# A minibinder against Stage III sporulation protein AG

An arginine with leucines for neighbours sat on a helix in our site on Stage III sporulation protein AG, from Clostridia, putting charge right beside a greasy surface. We began with an 81-residue helical minibinder. All structures were modelled, so every binding effect is a prediction rather than a measurement.

The target sequence: MVAGLPVTRKNSKTAEDQNAEKTRLESRLEELLSNVEGVGEVEVIIMTGDEGNTENFSISGNNEVTGVLVAAQGAGSAVTVQNIQQAIMALFQIDANKIRIMKMK

The starting binder: SFSWERVIEAAKIFLPDESDEEIRELMRELMNSDEYREMMEEIRELVREAERRGIPTELVANLAMIYGLIGLKRRRRRRRA

Modelled complex:
């Protein structure tokens, strides 16, 4: 039984194969979080330094995760929101104030 | 740097029925498994993406380890159940 064979047999090309495809990191994180009880469908966006940079002073060379946006079906539950937040803090080593969790409709 | 304690803390969120000791056992079993070696190719691709985006590569290691632990537990659960 072979599970997780990463064969890149993408024969059927769709609109997703347009080079604007979602990154593997966000996709893996979404899949992982969707396995947490109560979360349901989830979308994740990982933000890095350039997008949060409004200052002209040198911030180059220190590209780090500056924010994580999460939209989840289960984010109407405070327990689920806490669980998502704690998971992201553990994985990303960032403060809670850089994490925004929203309910997905 | 990579931190086993942070991986264990995160793993408890995804594996809430496992104690710290059980998670440590799963981590040891995973790292000695052939599946871990197969994961390394996928991990390399994730590392390349993280480097392009300026994302710390230790995030990739944390994510990959948690993913492997979940998969390994599912296989162990079938043997015991």
């Amino acid at each position: 039984m072979v599970a997780g064979l990463p064969v890149t047999r993408k024969n059927s090309k769709t609109a997703e194969d347009q080079n604007a495809e979602k990154t593997r990191l966000e996709s893996r994180l979404e899949e992982l979080l969707s396995n947490v009880e109560g979360v349901g469908e989830v979308e994740v966006i990982i933000m890095t330094g350039d997008e949060g940079n409004t200052e002209n002073f040198s911030i180059s060379g220190n590209n780090e995760v500056t924010g994580v946006l999460v939209a989840a079906q289960g984010a109407g539950s405070a327990v689920t929101v806490q669980n998502i937040q704690q998971a992201i803090m553990a994985l990303f080593q960032i403060d809670a104030n850089k994490i925004r969790i929203m309910k997905m409709k | 740097s990579f931190s086993w304690e942070r991986v264990i803390e995160a793993a408890k969120i995804f594996l809430p029925d496992e104690s710290d000791e059980e998670i440590r056992e799963l981590m040891r079993e995973l790292m000695n498994s052939d599946e871990y070696r197969e994961m390394m190719e996928e991990i390399r691709e994730l590392v390349r993406e993280a480097e392009r985006r300026g994302i710390p590569t230790e995030l990739v290691a944390n994510l990959a380890m948690i993913y492997g632990l979940i998969g390994l537990k599912r296989r162990r659960r079938r043997r015991r159940a």

Substitutions always refer to the binder.

## G54A

The first candidate, G54A, was predicted to leave the binder about as able to bind. In this loop, alanine rested against target Asn63 and made a backbone hydrogen bond with Glu64, but binder Glu49 lost its bond to target Thr23. Glycine stayed.

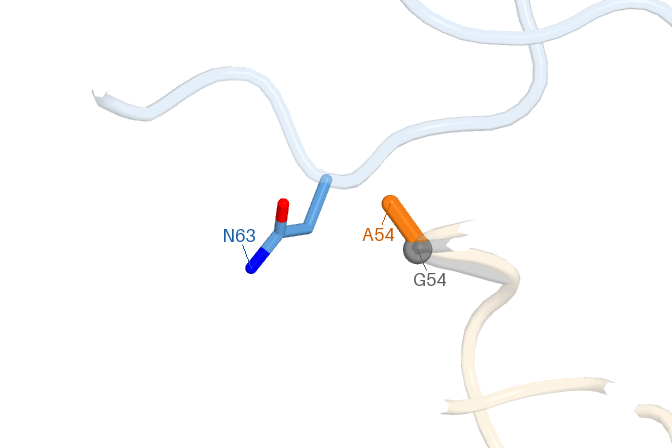
G54A beside target Asn63, with the old side chain gray, the new one orange and target residues blue. Throughout, dashed lines are the polar contacts of just the one model drawn; some don't hold up in repeat predictions, and the text doesn't count them.

## Y67L

Following Y67L, the target was expected to be bound better. Tyrosine on the binder's fourth helix had lain against target Arg28 and Glu31, hydrogen bonding to the latter. Leucine gave up that bond, kept both neighbours and reached Leu32, suggesting that hydrophobic fit mattered more here. This became the best design so far.

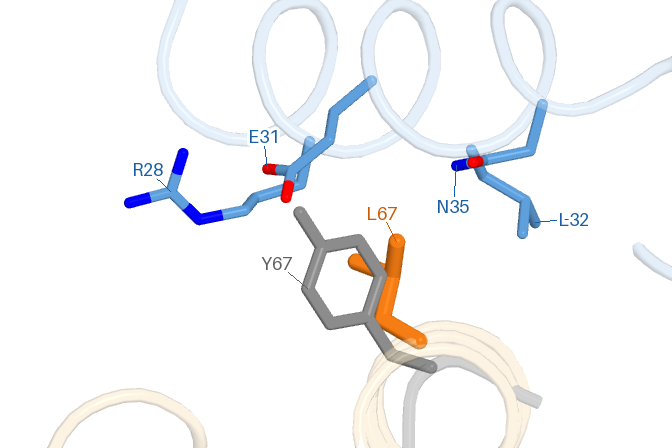
Y67L with target Arg28, Glu31, Leu32 and Asn35.

## A10V+I13V+I55V+L59T

We evaluated A10V+I13V+I55V+L59T, which helped predicted binding. Binder Val10 settled onto target Ala90 and Leu91, while Val13 loosened its contacts. Val55 kept target Leu25 and Val65 but released Ile46 and Thr48. Binder Thr59 still lay against target Leu91 and Phe92, and added a hydrogen bond to the Leu91 backbone. All four were carried forward, sharing the credit.

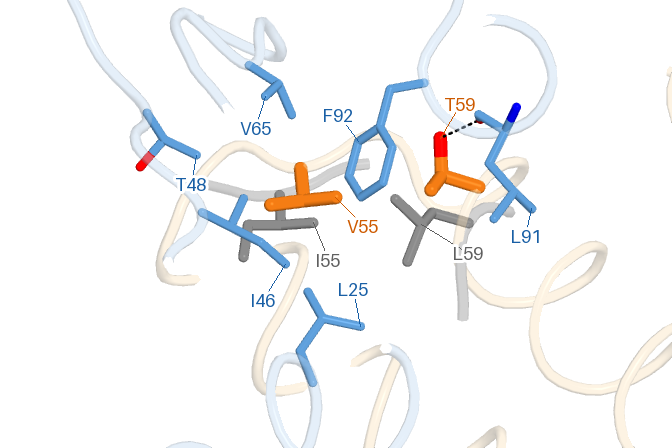
I55V and L59T with target Leu25, Val65, Leu91 and Phe92.

## L46Q+R53N+P56M+N62I

With L46Q+R53N+P56M+N62I applied, modelled binding weakened greatly. Binder Gln46 lost leucine's contacts with target Arg24 and Arg28. Asn53 lost arginine's salt bridge to target Glu26 and hydrogen bonds with Thr23, Ile46 and Thr48. The binder shifted, and new packing by its Met56 and Ile62 apparently could not compensate. The set was dropped.

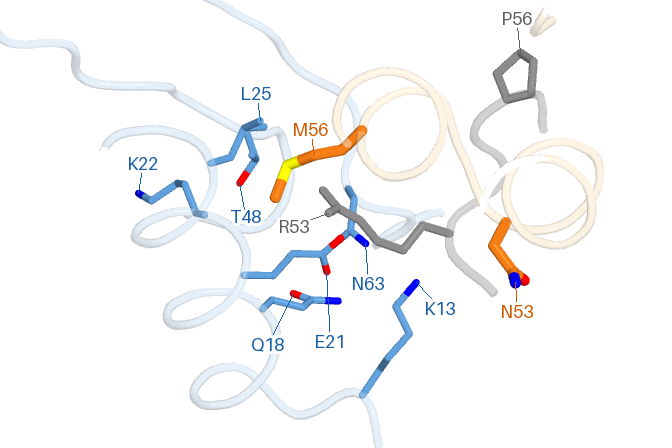
P56M and R53N near target Lys13, Glu21, Lys22 and Leu25, with the old binder laid onto the new pose.

## V13I+T59L+L63E+L67D

Bearing V13I+T59L+L63E+L67D, the binder was predicted to bind far less strongly. Its positions 13 and 59 regained their original residues. Binder Glu63 formed a salt bridge with target Arg28 but left Leu29 and Leu32, Asp67 only grazed the surface, and the pose moved. Charges probably suited this leucine patch poorly, and none of the substitutions was kept.

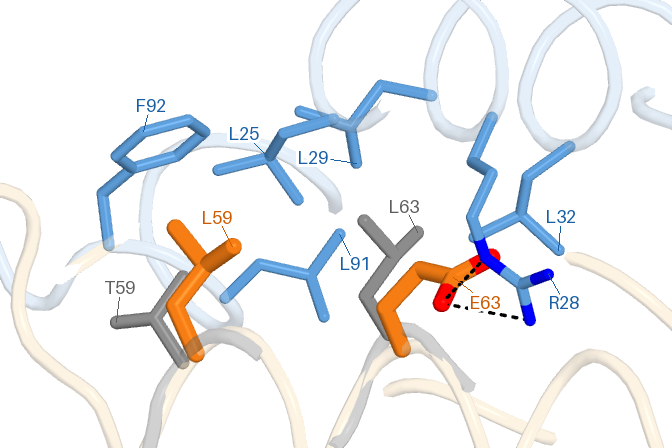
L63E and T59L with target Arg28, Leu29, Leu32 and Leu91.

## F14L+E45R+E58R+I66L

The F14L+E45R+E58R+I66L candidate was predicted to be better able to bind. Binder Leu14 kept target Leu32 and Val36 but lost Ala87, Leu66 stayed on target Leu32, and Arg58 made no lasting contact. Binder Arg45 traded a salt bridge with target Arg24 for a like-charge encounter, while binder Glu42 took over that bridge. These contacts did not clearly explain the gain, but all four substitutions were adopted.

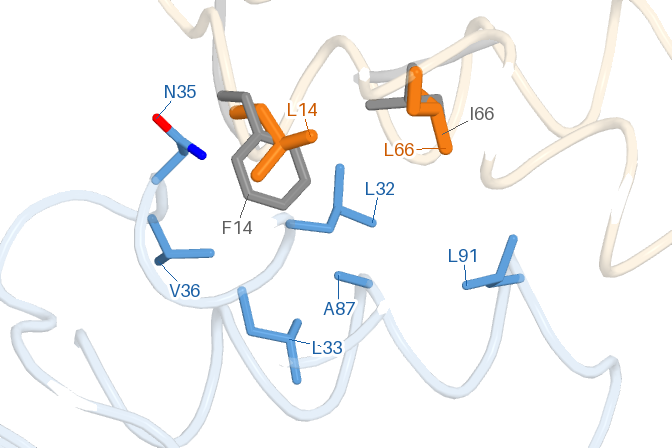
F14L and I66L with target Leu32, Val36 and Ala87.

## R6H

Following R6H, the target was expected to be bound about as well as by the best design so far. Histidine, on the binder's first helix, kept arginine's contact with target Gln93 and added a hydrogen bond, to no clear benefit. Arginine remained.

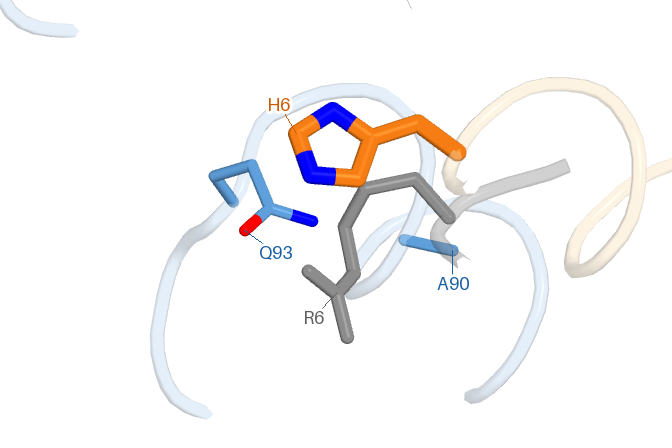
R6H with target Ala90 and Gln93.

## E9W+R45Q+R53H+L67N

We evaluated E9W+R45Q+R53H+L67N, which hurt predicted binding badly. Binder Trp9 added contact with target Gln86, but Gln45 and His53 had no stable partners. Binder Asn67 hydrogen bonded to the backbone of target Arg28 and Leu32 while packing less widely. Losing the binder's Arg53 network again was a plausible cause, though not isolated. We kept none of these.

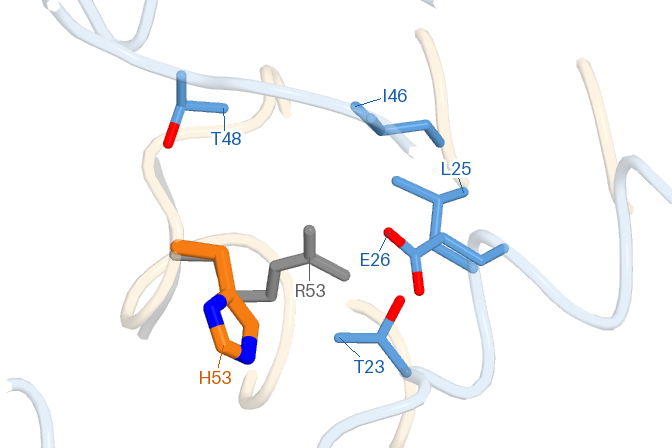
R53H with target Thr23, Glu26, Ile46 and Thr48.

## E49R+V55L+N62D+L67Y

When E49R+V55L+N62D+L67Y was applied, predicted binding fell sharply. No reliable bound arrangement emerged, so only the old contacts could guide us. Binder Glu49 had hydrogen bonded to target Thr23 and the backbone of Arg24 and Leu25, and arginine could not be expected to accept such bonds. Binder Leu67, favored earlier, was also gone. The set was discarded.

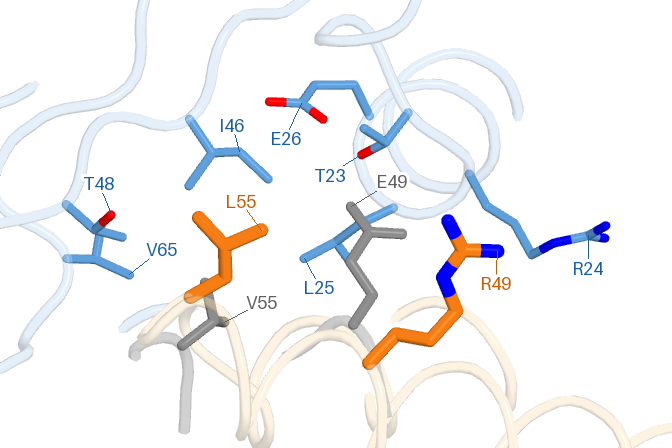
E49R and V55L laid onto the earlier pose, near target Thr23, Arg24, Leu25 and Val65.

## E49Y

Bearing E49Y alone, the binder was predicted to bind far less strongly. Tyrosine still touched target Leu25, but the hydrogen bonds vanished, as did the salt bridge from binder Glu42 to target Arg24. A carboxylate suits exposed backbone NH groups near the start of a helix, which probably outweighed its closeness to the negative target Glu26. Glutamate stayed.

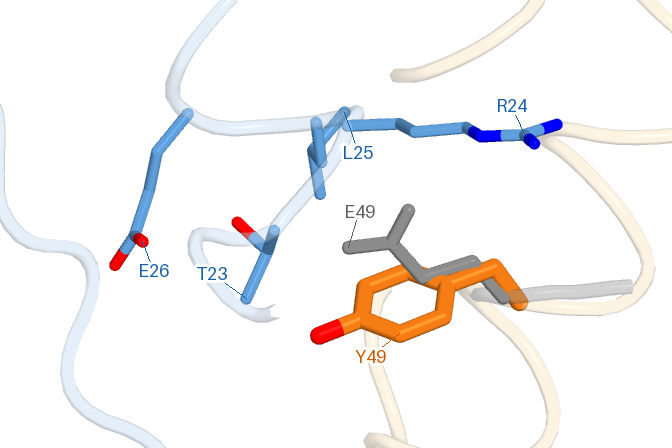
E49Y with target Thr23, Arg24, Leu25 and Glu26.

## E49N+T59L+R74N

The E49N+T59L+R74N candidate was predicted to be much less able to bind. It could not be placed on the target with confidence. The binder had lost its Glu49 carboxylate, the Thr59 hydroxyl near target Leu91, and the Arg74 that hydrogen bonded to target Asn35. Any of these might have mattered, and all three were retained in the best design so far.

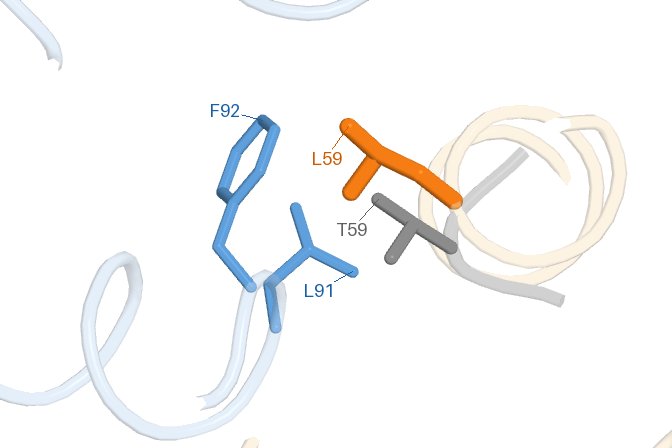
T59L laid onto the earlier pose, beside target Leu91 and Phe92.

## R6Q+I43E+L72H

Following R6Q+I43E+L72H, the target was expected to be bound better. Binder Gln6 lay against target Gln93 as arginine had, and positions 43 and 72 made no lasting contact before or after. Binder Val13 gained target Val36, but it had done so with R6H too, so the contacts left the improvement unexplained. This became the best design so far.

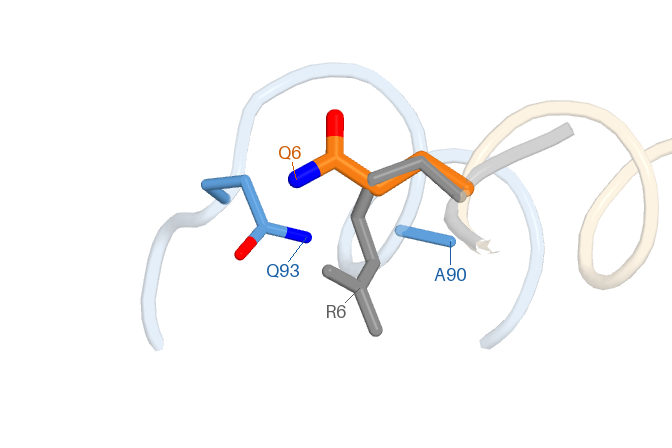
R6Q with target Ala90 and Gln93.

## V55T

We evaluated V55T, which hurt predicted binding severely. Valine in this binder loop had nestled against target Leu25 and Val65. Threonine only brushed target Leu25 and Asn63, and binder Glu49 lost its hold on Leu25. Since the two side chains are similar in size, polarity was the likely problem. Valine stayed.

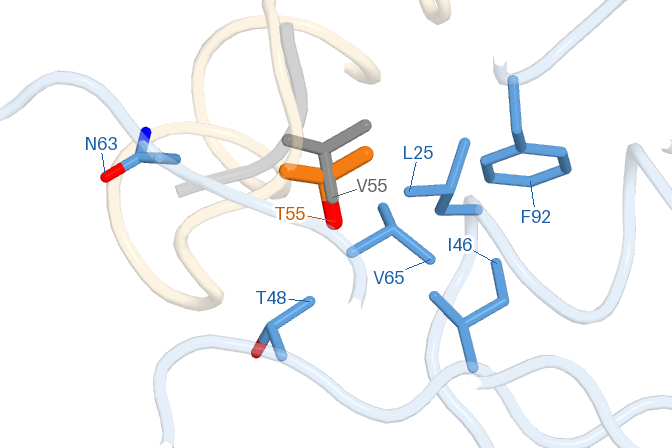
V55T with target Leu25, Asn63 and Val65.

## E41P

When E41P was applied, modelled binding weakened drastically. No dependable pose was found, although binder Glu41 had made no lasting target contact. Proline lacks a backbone NH and may have disrupted the third helix, which carried binder Glu42, Leu46 and Glu49. It was not kept.

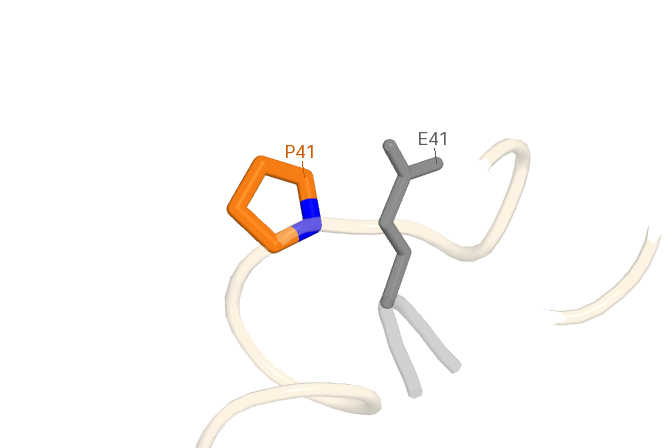
E41P laid onto the earlier pose, with no target residue close enough to draw.

## I70V

Bearing I70V, the binder was predicted to bind with roughly unchanged strength. Both side chains rested on target Asn35, so the extra carbon seemed to matter little. Isoleucine remained.

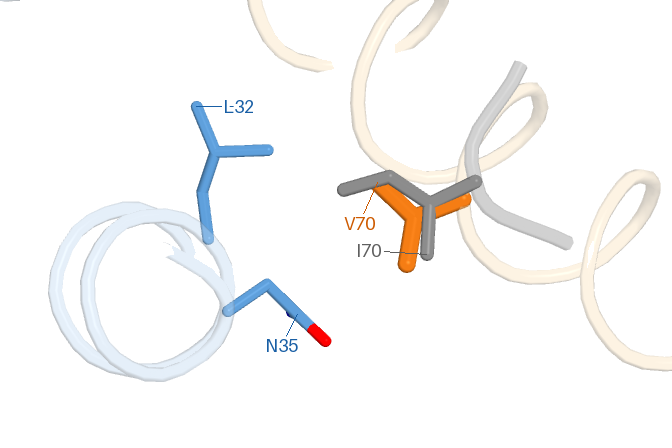
I70V with target Leu32 and Asn35.

## A50G+R52Y+L63E+L67D

The A50G+R52Y+L63E+L67D candidate was predicted to be far less able to bind. No credible pose appeared. Acids again replaced the binder leucines covering target Leu32, tyrosine could not reproduce binder Arg52's salt bridge with target Glu21, and glycine may have loosened the third helix. The causes could not be separated, and the set was dropped.

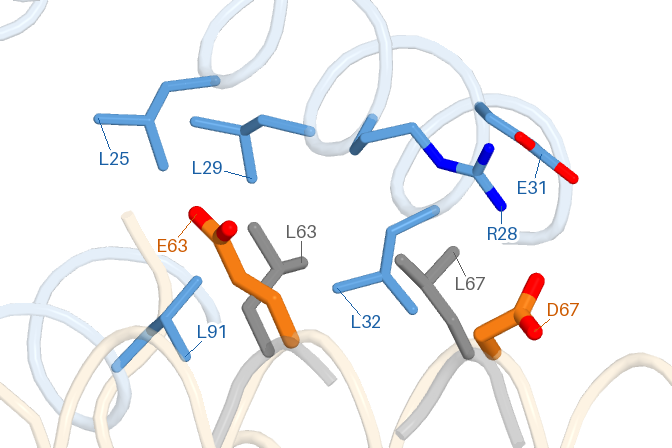
L63E and L67D laid onto the earlier pose, near target Arg28, Leu29, Glu31 and Leu32.

## What this target wanted

The overall best design combined Y67L, A10V+I13V+I55V+L59T, F14L+E45R+E58R+I66L and R6Q+I43E+L72H. It was predicted to bind far better than the start, with a confidently modelled interface.

Its sequence: SFSWEQVIEVAKVLLPDESDEEIRELMRELMNSDEYREMMEEERRLVREAERRGVPTRTVANLAMLLGLIGHKRRRRRRRA

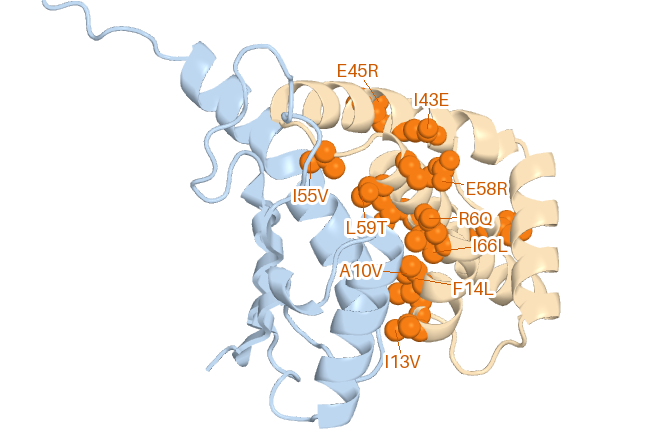
The final complex, with the target pale blue, the binder pale orange and side chains changed from the start as orange spheres.

The predictions favored a hydrophobic centre, with binder leucines at 14, 63, 66 and 67 around target Leu32, Val10 against target Ala90 and Leu91, and Val55 against target Leu25 and Val65. Single substitutions supported leucine over tyrosine at 67 and valine over threonine at 55.

Around that centre, they favored precisely placed polar groups, most clearly binder Glu49 against the backbone of target Arg24 and Leu25. With less direct evidence, they favored binder Arg53 by target Glu26 and Ile46, binder Thr59 by the target's Leu91 backbone, and binder Glu42 bridging to target Arg24 and Arg28.

Binder positions 6, 54 and 70 tolerated the changes tried. The predictions argued against replacing Glu49, making position 55 polar or putting proline into the third helix and, from combined substitutions only, against shortening Arg53 or placing acids at 63 and 67.